The target was the DUF3850 domain-containing protein from Parvicella tangerina.

Target sequence: MAINKLILISTLVLLYSAYFTQNKSCRIECSSFREGRFVVNRGLENEIIIARSKLYQKDISEEGSELYKIIKVDSCDCYYEMILNSTNNSNSEEKFNEEILVGRIIRIEESYYVMRMSYKSNEDYYLDVEVHRIE

Starting nanobody, numbered sequentially along the chain: QVQLVESGGGSVQAGGSLRLSCAASGVTVSTHNMGWFRQAPGKQREFVAAILPTDDRTYYADSVKGRFTITRDNAKNTMYLQMDSLKPEDTAVYYCNALHLMRIRPNPKYWGQGTQVTVSS

Structure prediction before any mutation:
Amino acid sequence: MAINKLILISTLVLLYSAYFTQNKSCRIECSSFREGRFVVNRGLENEIIIARSKLYQKDISEEGSELYKIIKVDSCDCYYEMILNSTNNSNSEEKFNEEILVGRIIRIEESYYVMRMSYKSNEDYYLDVEVHRIE
Amino acid sequence: QVQLVESGGGSVQAGGSLRLSCAASGVTVSTHNMGWFRQAPGKQREFVAAILPTDDRTYYADSVKGRFTITRDNAKNTMYLQMDSLKPEDTAVYYCNALHLMRIRPNPKYWGQGTQVTVSS
Repeated sequence: MAINKLILISTLVLLYSAYFTQNKSCRIECSSFREGRFVVNRGLENEIIIARSKLYQKDISEEGSELYKIIKVDSCDCYYEMILNSTNNSNSEEKFNEEILVGRIIRIEESYYVMRMSYKSNEDYYLDVEVHRIE
Repeated sequence: QVQLVESGGGSVQAGGSLRLSCAASGVTVSTHNMGWFRQAPGKQREFVAAILPTDDRTYYADSVKGRFTITRDNAKNTMYLQMDSLKPEDTAVYYCNALHLMRIRPNPKYWGQGTQVTVSS
């Protein structure tokens, strides 16, 4: 009787530890930001509305819009790779840029998250952007 | 309307210094990713330096690291590029820009006339 209880307790502890270790593989859990509508610089002249779905992210500003195809997301929904799919901005330089854009959620605050934006080919140059949910 | 006006260019001998200014109107320097670019004759425009809005983090092209310093004065709504130890290879027209928030690249509608920097050996 005492040995069976010790074996059961040890098994439950091992299962709990394995489960807990698996859940700790994500430093940050970003799944609540995987899809939705967001805003950067709300109310300012450089405001951007972001509409994110499973396969696409659309960035909308007074200057036009850009549609990105999401080609990779990590298991924690914190790391994104995307490529420009289309634009209605009249900037011909952007039409020929097929570099992979990287977005990494590096911090979550109560009312916003911080995304680190860079190109995959040169991650030494990055910008940190505060992103607020609106839906 | 956004206007960015560059000034402070000129001619100097190699090893000299210049400070460029970017006076902004219609855009708030403290809330934008701001950057400097340059274009030498016959070459494409290239990135020089950038400064972030929230923590003043800075980035530099490898060719200027340790020689150039980007700063801003929020009260004057002005960005600066301090250029030290200038080389003839730094000869170019210098432009400032307010970068796209989600991309590290210039916004093409904000290009101004630029300011000429000429470094003679």

All structures and binding outcomes here are computational predictions, not assay results.

## Round 1: R57Y

Relative to the parent, R57Y weakened the predicted association. In CDR2, Arg57 had lain against target Tyr126 and formed a salt bridge with Asp128, despite the like charge of nearby Arg116. The variant could not be placed reliably, so the lost charge was only a possible cause.

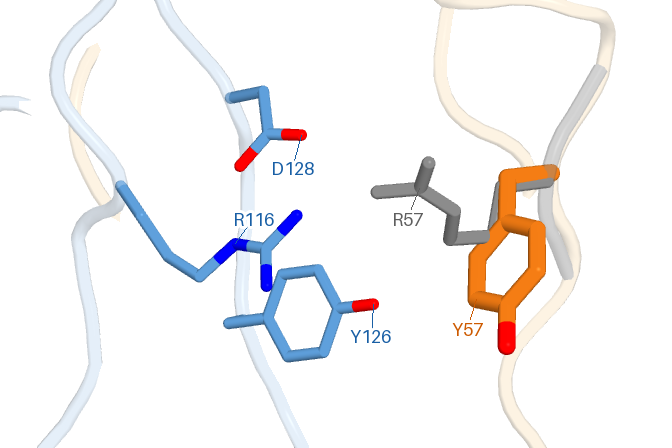
R57Y overlaid on the parent's pose near target Arg116, Tyr126 and Asp128, with the old side chain gray, the new one orange and target residues blue. Throughout, dashed lines are the polar contacts of just the one model drawn; only those that persist from model to model count as bonds in the text.

## Round 2: N33D

In the N33D variant, predicted recognition was poorer than in the parent. Asn33 of CDR1 had rested on target Leu127. No dependable pose emerged, but a charge beside that hydrophobic side chain may have been costly.

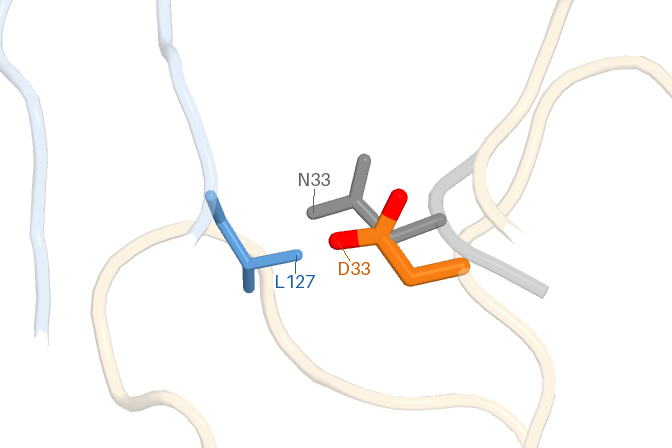
N33D beside target Leu127.

## Round 3: R103H

With R103H in place, predicted binding was about the same as the parent's. Arg103 of CDR3 had formed salt bridges with target Glu66 and Glu94. Histidine instead hydrogen-bonded to target Asp59 and met its Tyr68, Leu101 and Met117. Contacts also came and went elsewhere, apparently balancing out, and the parent was kept.

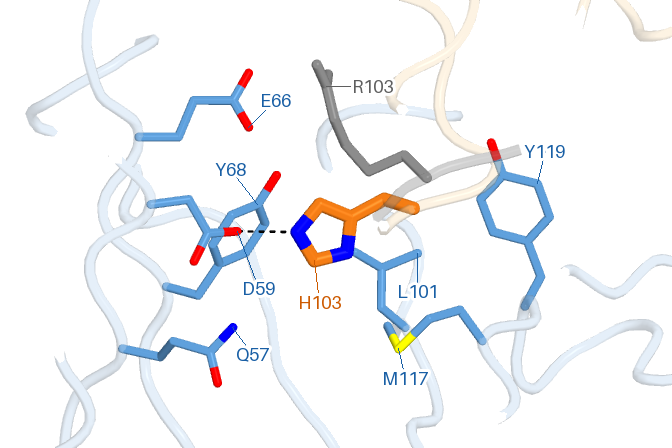
R103H with target Asp59, Glu66, Tyr68 and Met117.

## Round 4: M102D

M102D diminished predicted affinity versus the parent. Met102 of CDR3 had nestled against target Ile48, Met117 and Val129. The variant's pose was uncertain, but a short, charged side chain probably suited this greasy patch poorly.

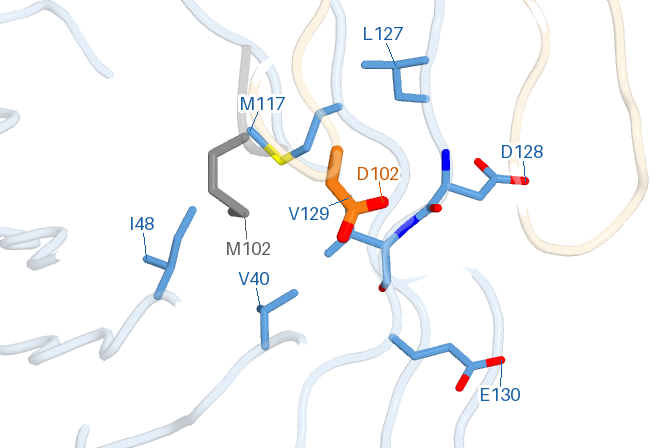
M102D overlaid on the parent's pose near target Ile48, Met117 and Val129.

## Round 5: H32N and M102L

H32N with M102L was a predicted winner by a wide margin and became the parent. In CDR1, His32 had touched target Glu45 and Asn46 but hydrogen-bonded only to Asn46, whereas Asn32 bonded to both. Leu102 kept target Ile48 and Val129 and exchanged Met117 for Val40. Better polar pairing, a better hydrophobic fit or both could have explained the gain.

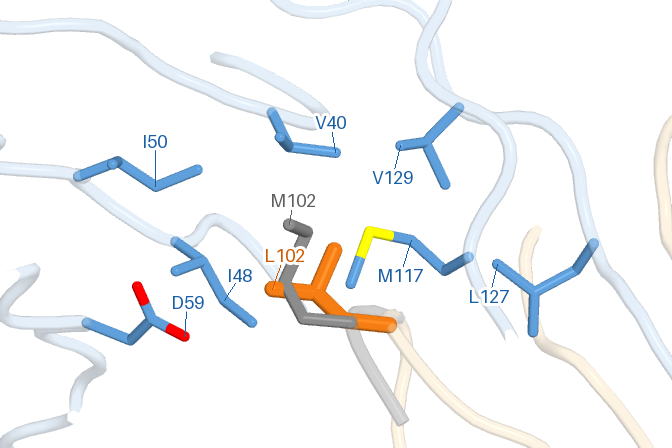
M102L among target Val40, Ile48, Met117 and Val129.

## Round 6: L52I and L102K

The modelled interaction of the L52I, L102K variant lost much strength against the parent. In CDR2, Ile52 only grazed target Leu127, which Leu52 had pressed against. Lys102 left target Val40, Ile48 and Val129 for Met117 and a salt bridge with Asp59, and the pose shifted. The new charge pair apparently could not offset the packing lost at both positions.

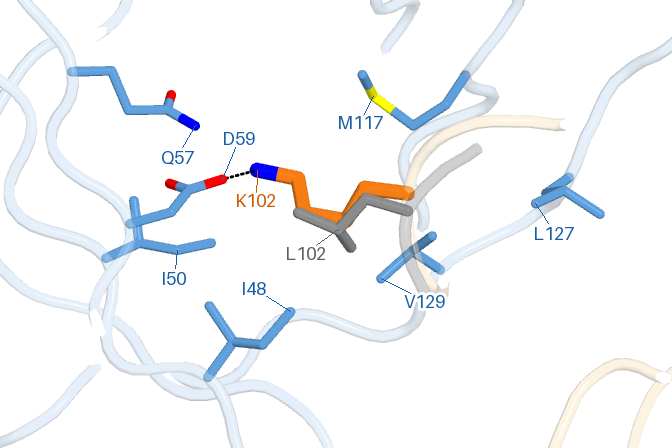
L102K with target Ile48, Asp59, Met117 and Val129.

## Round 7: Y59W

Relative to the parent, Y59W weakened the computed association. Tryptophan retained this CDR2 position's contact with target Tyr125 and Tyr126 but lost the hydrogen bond to the Tyr126 backbone. The backbone bond from binder Tyr60 to target Tyr125 also went, as did Arg57's salt bridge. The larger ring probably fitted this hydrogen-bonded edge less well.

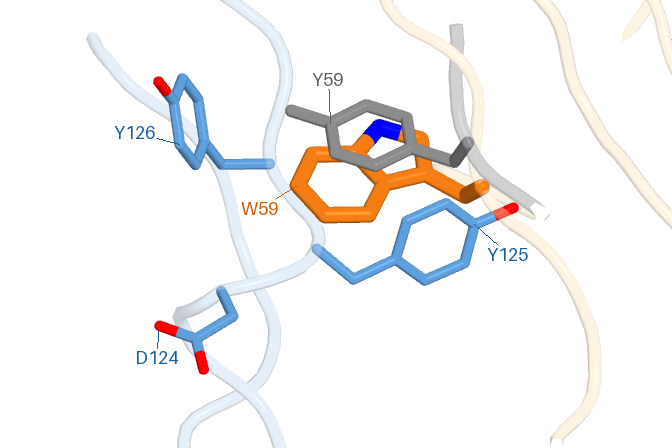
Y59W beside target Asp124, Tyr125 and Tyr126.

## Round 8: R105N and P108H

In the R105N, P108H variant, predicted recognition was far poorer than in the parent. Arg105 of CDR3 had lain against target Phe96 and Tyr119, hydrogen-bonded to Tyr119 and paired with Glu99. The shorter, neutral asparagine merely brushed Tyr119. His108 kept proline's contact with target Asn91 but not Glu93. Losing arginine's reach and charge was a plausible cause, though not isolated.

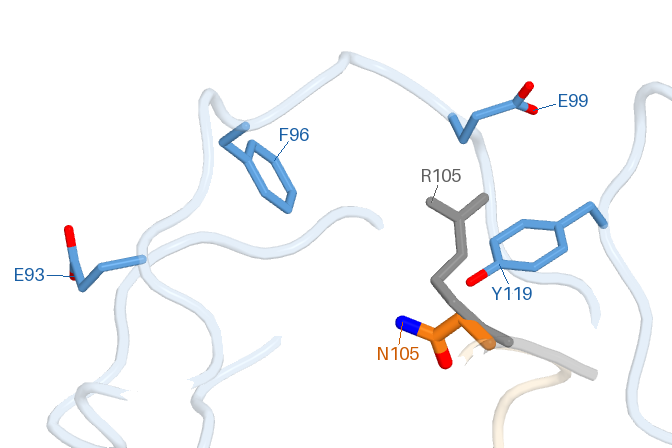
R105N with target Phe96, Glu99 and Tyr119.

## Round 9: L102K and R105K

With L102K and R105K in place, predicted binding was weaker than the parent's. Lys102 again paired with target Asp59 and touched Ile48 and Met117, but lost Val40 and Val129. Lys105 lost the Glu99 salt bridge and scarcely reached target Glu94 and Tyr119. Positive charge alone seemed unable to reproduce the contacts of arginine's flat guanidinium group.

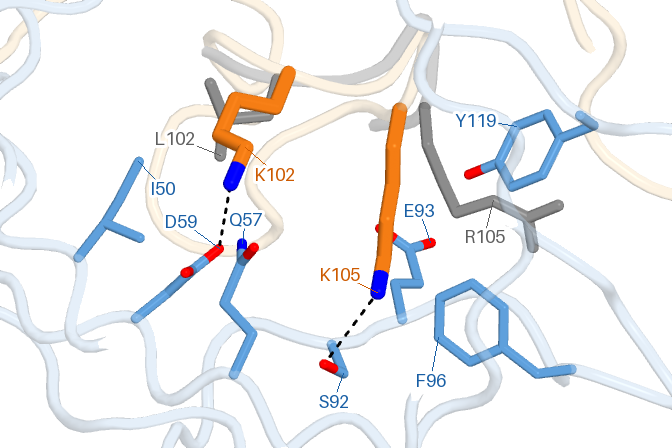
L102K and R105K with target Asp59, Phe96 and Tyr119.

## Round 10: L102I and P106G

L102I with P106G lowered predicted affinity versus the parent. Ile102 met target Met117 instead of Val40, Ile48 and Val129, while neither residue at 106 made steady contact. The pose moved, and binder Thr28 and Thr31 lost their hold on the target's Leu44 to Asn46 loop. Isoleucine's different branching or a glycine-loosened CDR3 could have been responsible.

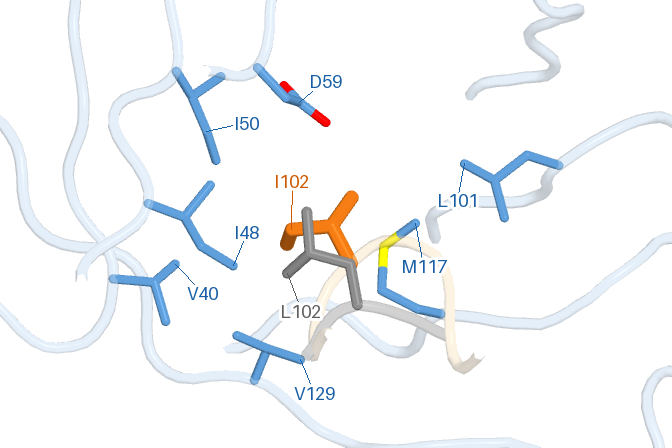
L102I among target Val40, Ile48, Met117 and Val129.

## Round 11: N32F and L101G

N32F with L101G was a predicted loser, far behind the parent. Phe32 touched target Asn46 but could not replace asparagine's hydrogen bonds to Glu45 and Asn46. In CDR3, Leu101 had covered target Val40, Asn41, Asn46 and Ile48, whereas glycine, lacking a side chain, made only glancing contacts. The pose shifted, and either loss could have contributed.

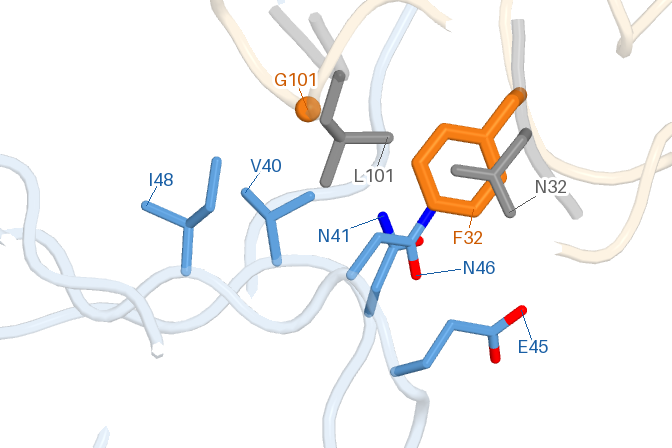
L101G and N32F with target Val40, Asn41, Glu45, Asn46 and Ile48.

## Round 12: R105P

The modelled interaction of the R105P variant lost considerable strength against the parent. No trustworthy pose was found. Proline could not supply arginine's salt bridge to target Glu99 or its hydrogen bond to Tyr119, and may also have distorted CDR3. This lone edit supported Arg105's importance.

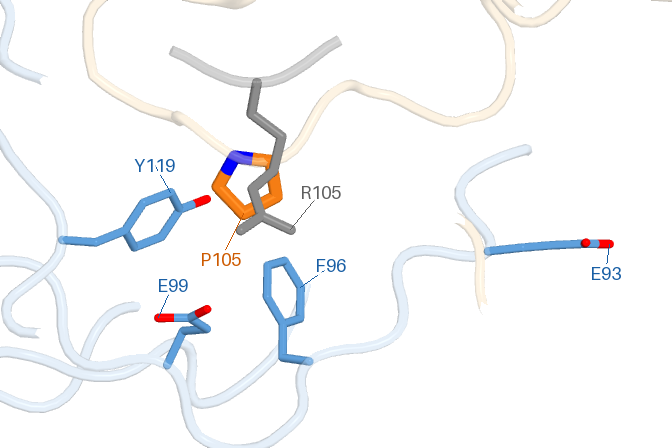
R105P near target Phe96, Glu99 and Tyr119.

## Round 13: P106G and K109Y

Relative to the parent, P106G with K109Y greatly weakened the predicted association. In CDR3, Lys109 had rested on target Asn91, while Pro106 had no steady partner. The variant's placement was unreliable, so contacts could not explain the drop. Both P106G variants had fared worse, hinting that proline braced the loop.

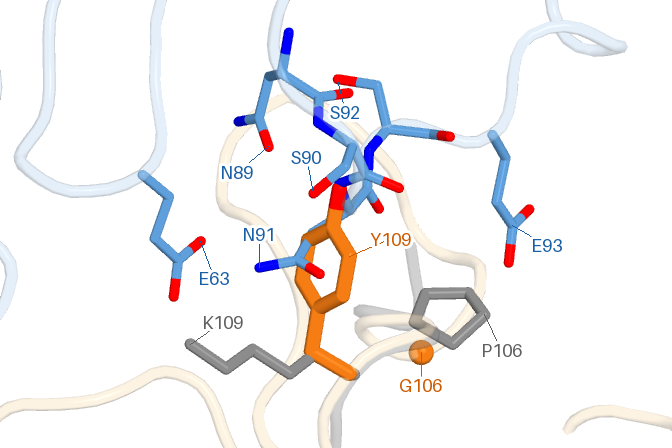
K109Y and P106G overlaid on the parent's pose near target Glu63 and Asn91.

## Round 14: I104M

In the I104M variant, predicted recognition improved over the parent, and the edit was carried forward. Ile104 of CDR3 had sat against target Tyr125 and Tyr126, whereas methionine reached Leu127. Its longer, flexible chain probably settled better onto this hydrophobic stretch.

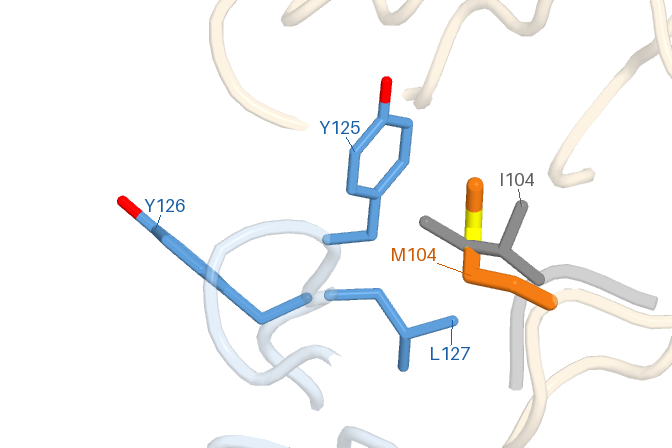
I104M beside target Tyr125, Tyr126 and Leu127.

## Round 15: H100A and L102M

With H100A and L102M in place, predicted binding was much weaker than the parent's. His100 of CDR3 had only skimmed target Glu66, and alanine made no steady contact. Met102 regained target Met117 but gave up Val40, while binder Thr31 lost target Leu44 and Arg57 lost Asp128. The result fitted a preference for leucine at 102, though His100 might also have supported the loop.

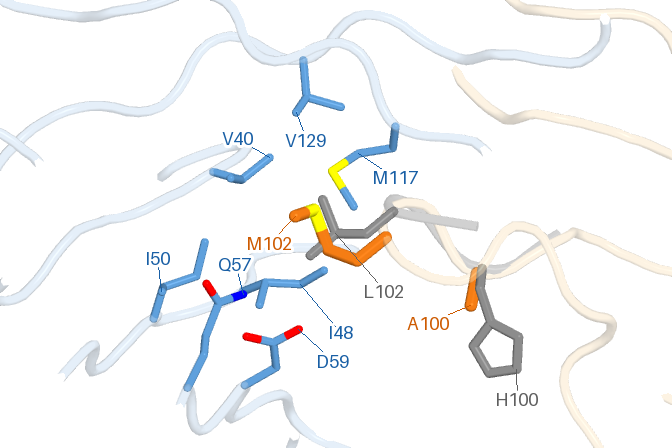
L102M, from the variant with H100A, among target Val40, Ile48, Met117 and Val129.

## Round 16: P53V and K109Q

P53V with K109Q improved predicted affinity over the parent, and both were kept. In CDR2, Val53 reached target Leu127, where proline had made no steady contact. Binder Thr54 and Tyr59 gained hydrogen bonds to the backbones of target Asp128 and Asp124, respectively, although Arg57's salt bridge and Tyr60's backbone bond disappeared. Gln109 gave up lysine's contacts with target Glu63 and Asn91. A better-seated CDR2 may have outweighed those losses, but neither edit was tested alone.

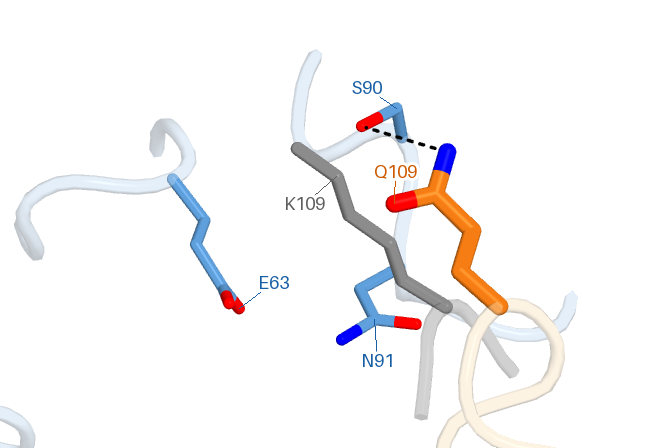
K109Q near target Glu63, Ser90 and Asn91.

## The resulting design

The best design carried H32N, P53V, M102L, I104M and K109Q. It was predicted to bind far better than the starting nanobody, with a confidently modelled interface.

Final sequence: QVQLVESGGGSVQAGGSLRLSCAASGVTVSTNNMGWFRQAPGKQREFVAAILVTDDRTYYADSVKGRFTITRDNAKNTMYLQMDSLKPEDTAVYYCNALHLLRMRPNPQYWGQGTQVTVSS

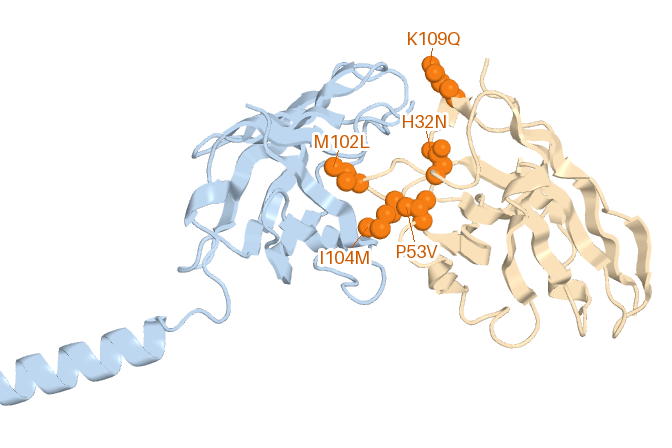
The final complex, with the target pale blue, the binder pale orange and side chains that differ from the start as orange spheres.

## What the target wanted

The predictions favored hydrophobic side chains in the middle of the interface. Binder Leu101 and Leu102 covered target Ile48, with Leu102 also reaching Val129, while Leu52, Val53 and Met104 gathered around target Leu127. Shape seemed to matter, since methionine beat isoleucine at 104 and variants that replaced Leu102 all fell behind, though always alongside another edit.

Around that core, the predictions favored well-placed polar groups: binder Asn32 for target Glu45 and Asn46, Thr54 and Tyr59 for the target backbone from Asp124 to Asp128, and Arg105 for Glu99 and Tyr119. Arg57 was preferred to tyrosine, although it ended up bonding to target Tyr126 without its salt bridge. Position 103 tolerated histidine as well as arginine, and the salt bridge from 109 appeared dispensable.

The predictions disfavored aspartate at binder position 33, a charge at 102, tryptophan at 59 and replacing Arg105. On evidence from paired edits only, they also argued against phenylalanine at 32 and glycine at 101 or 106.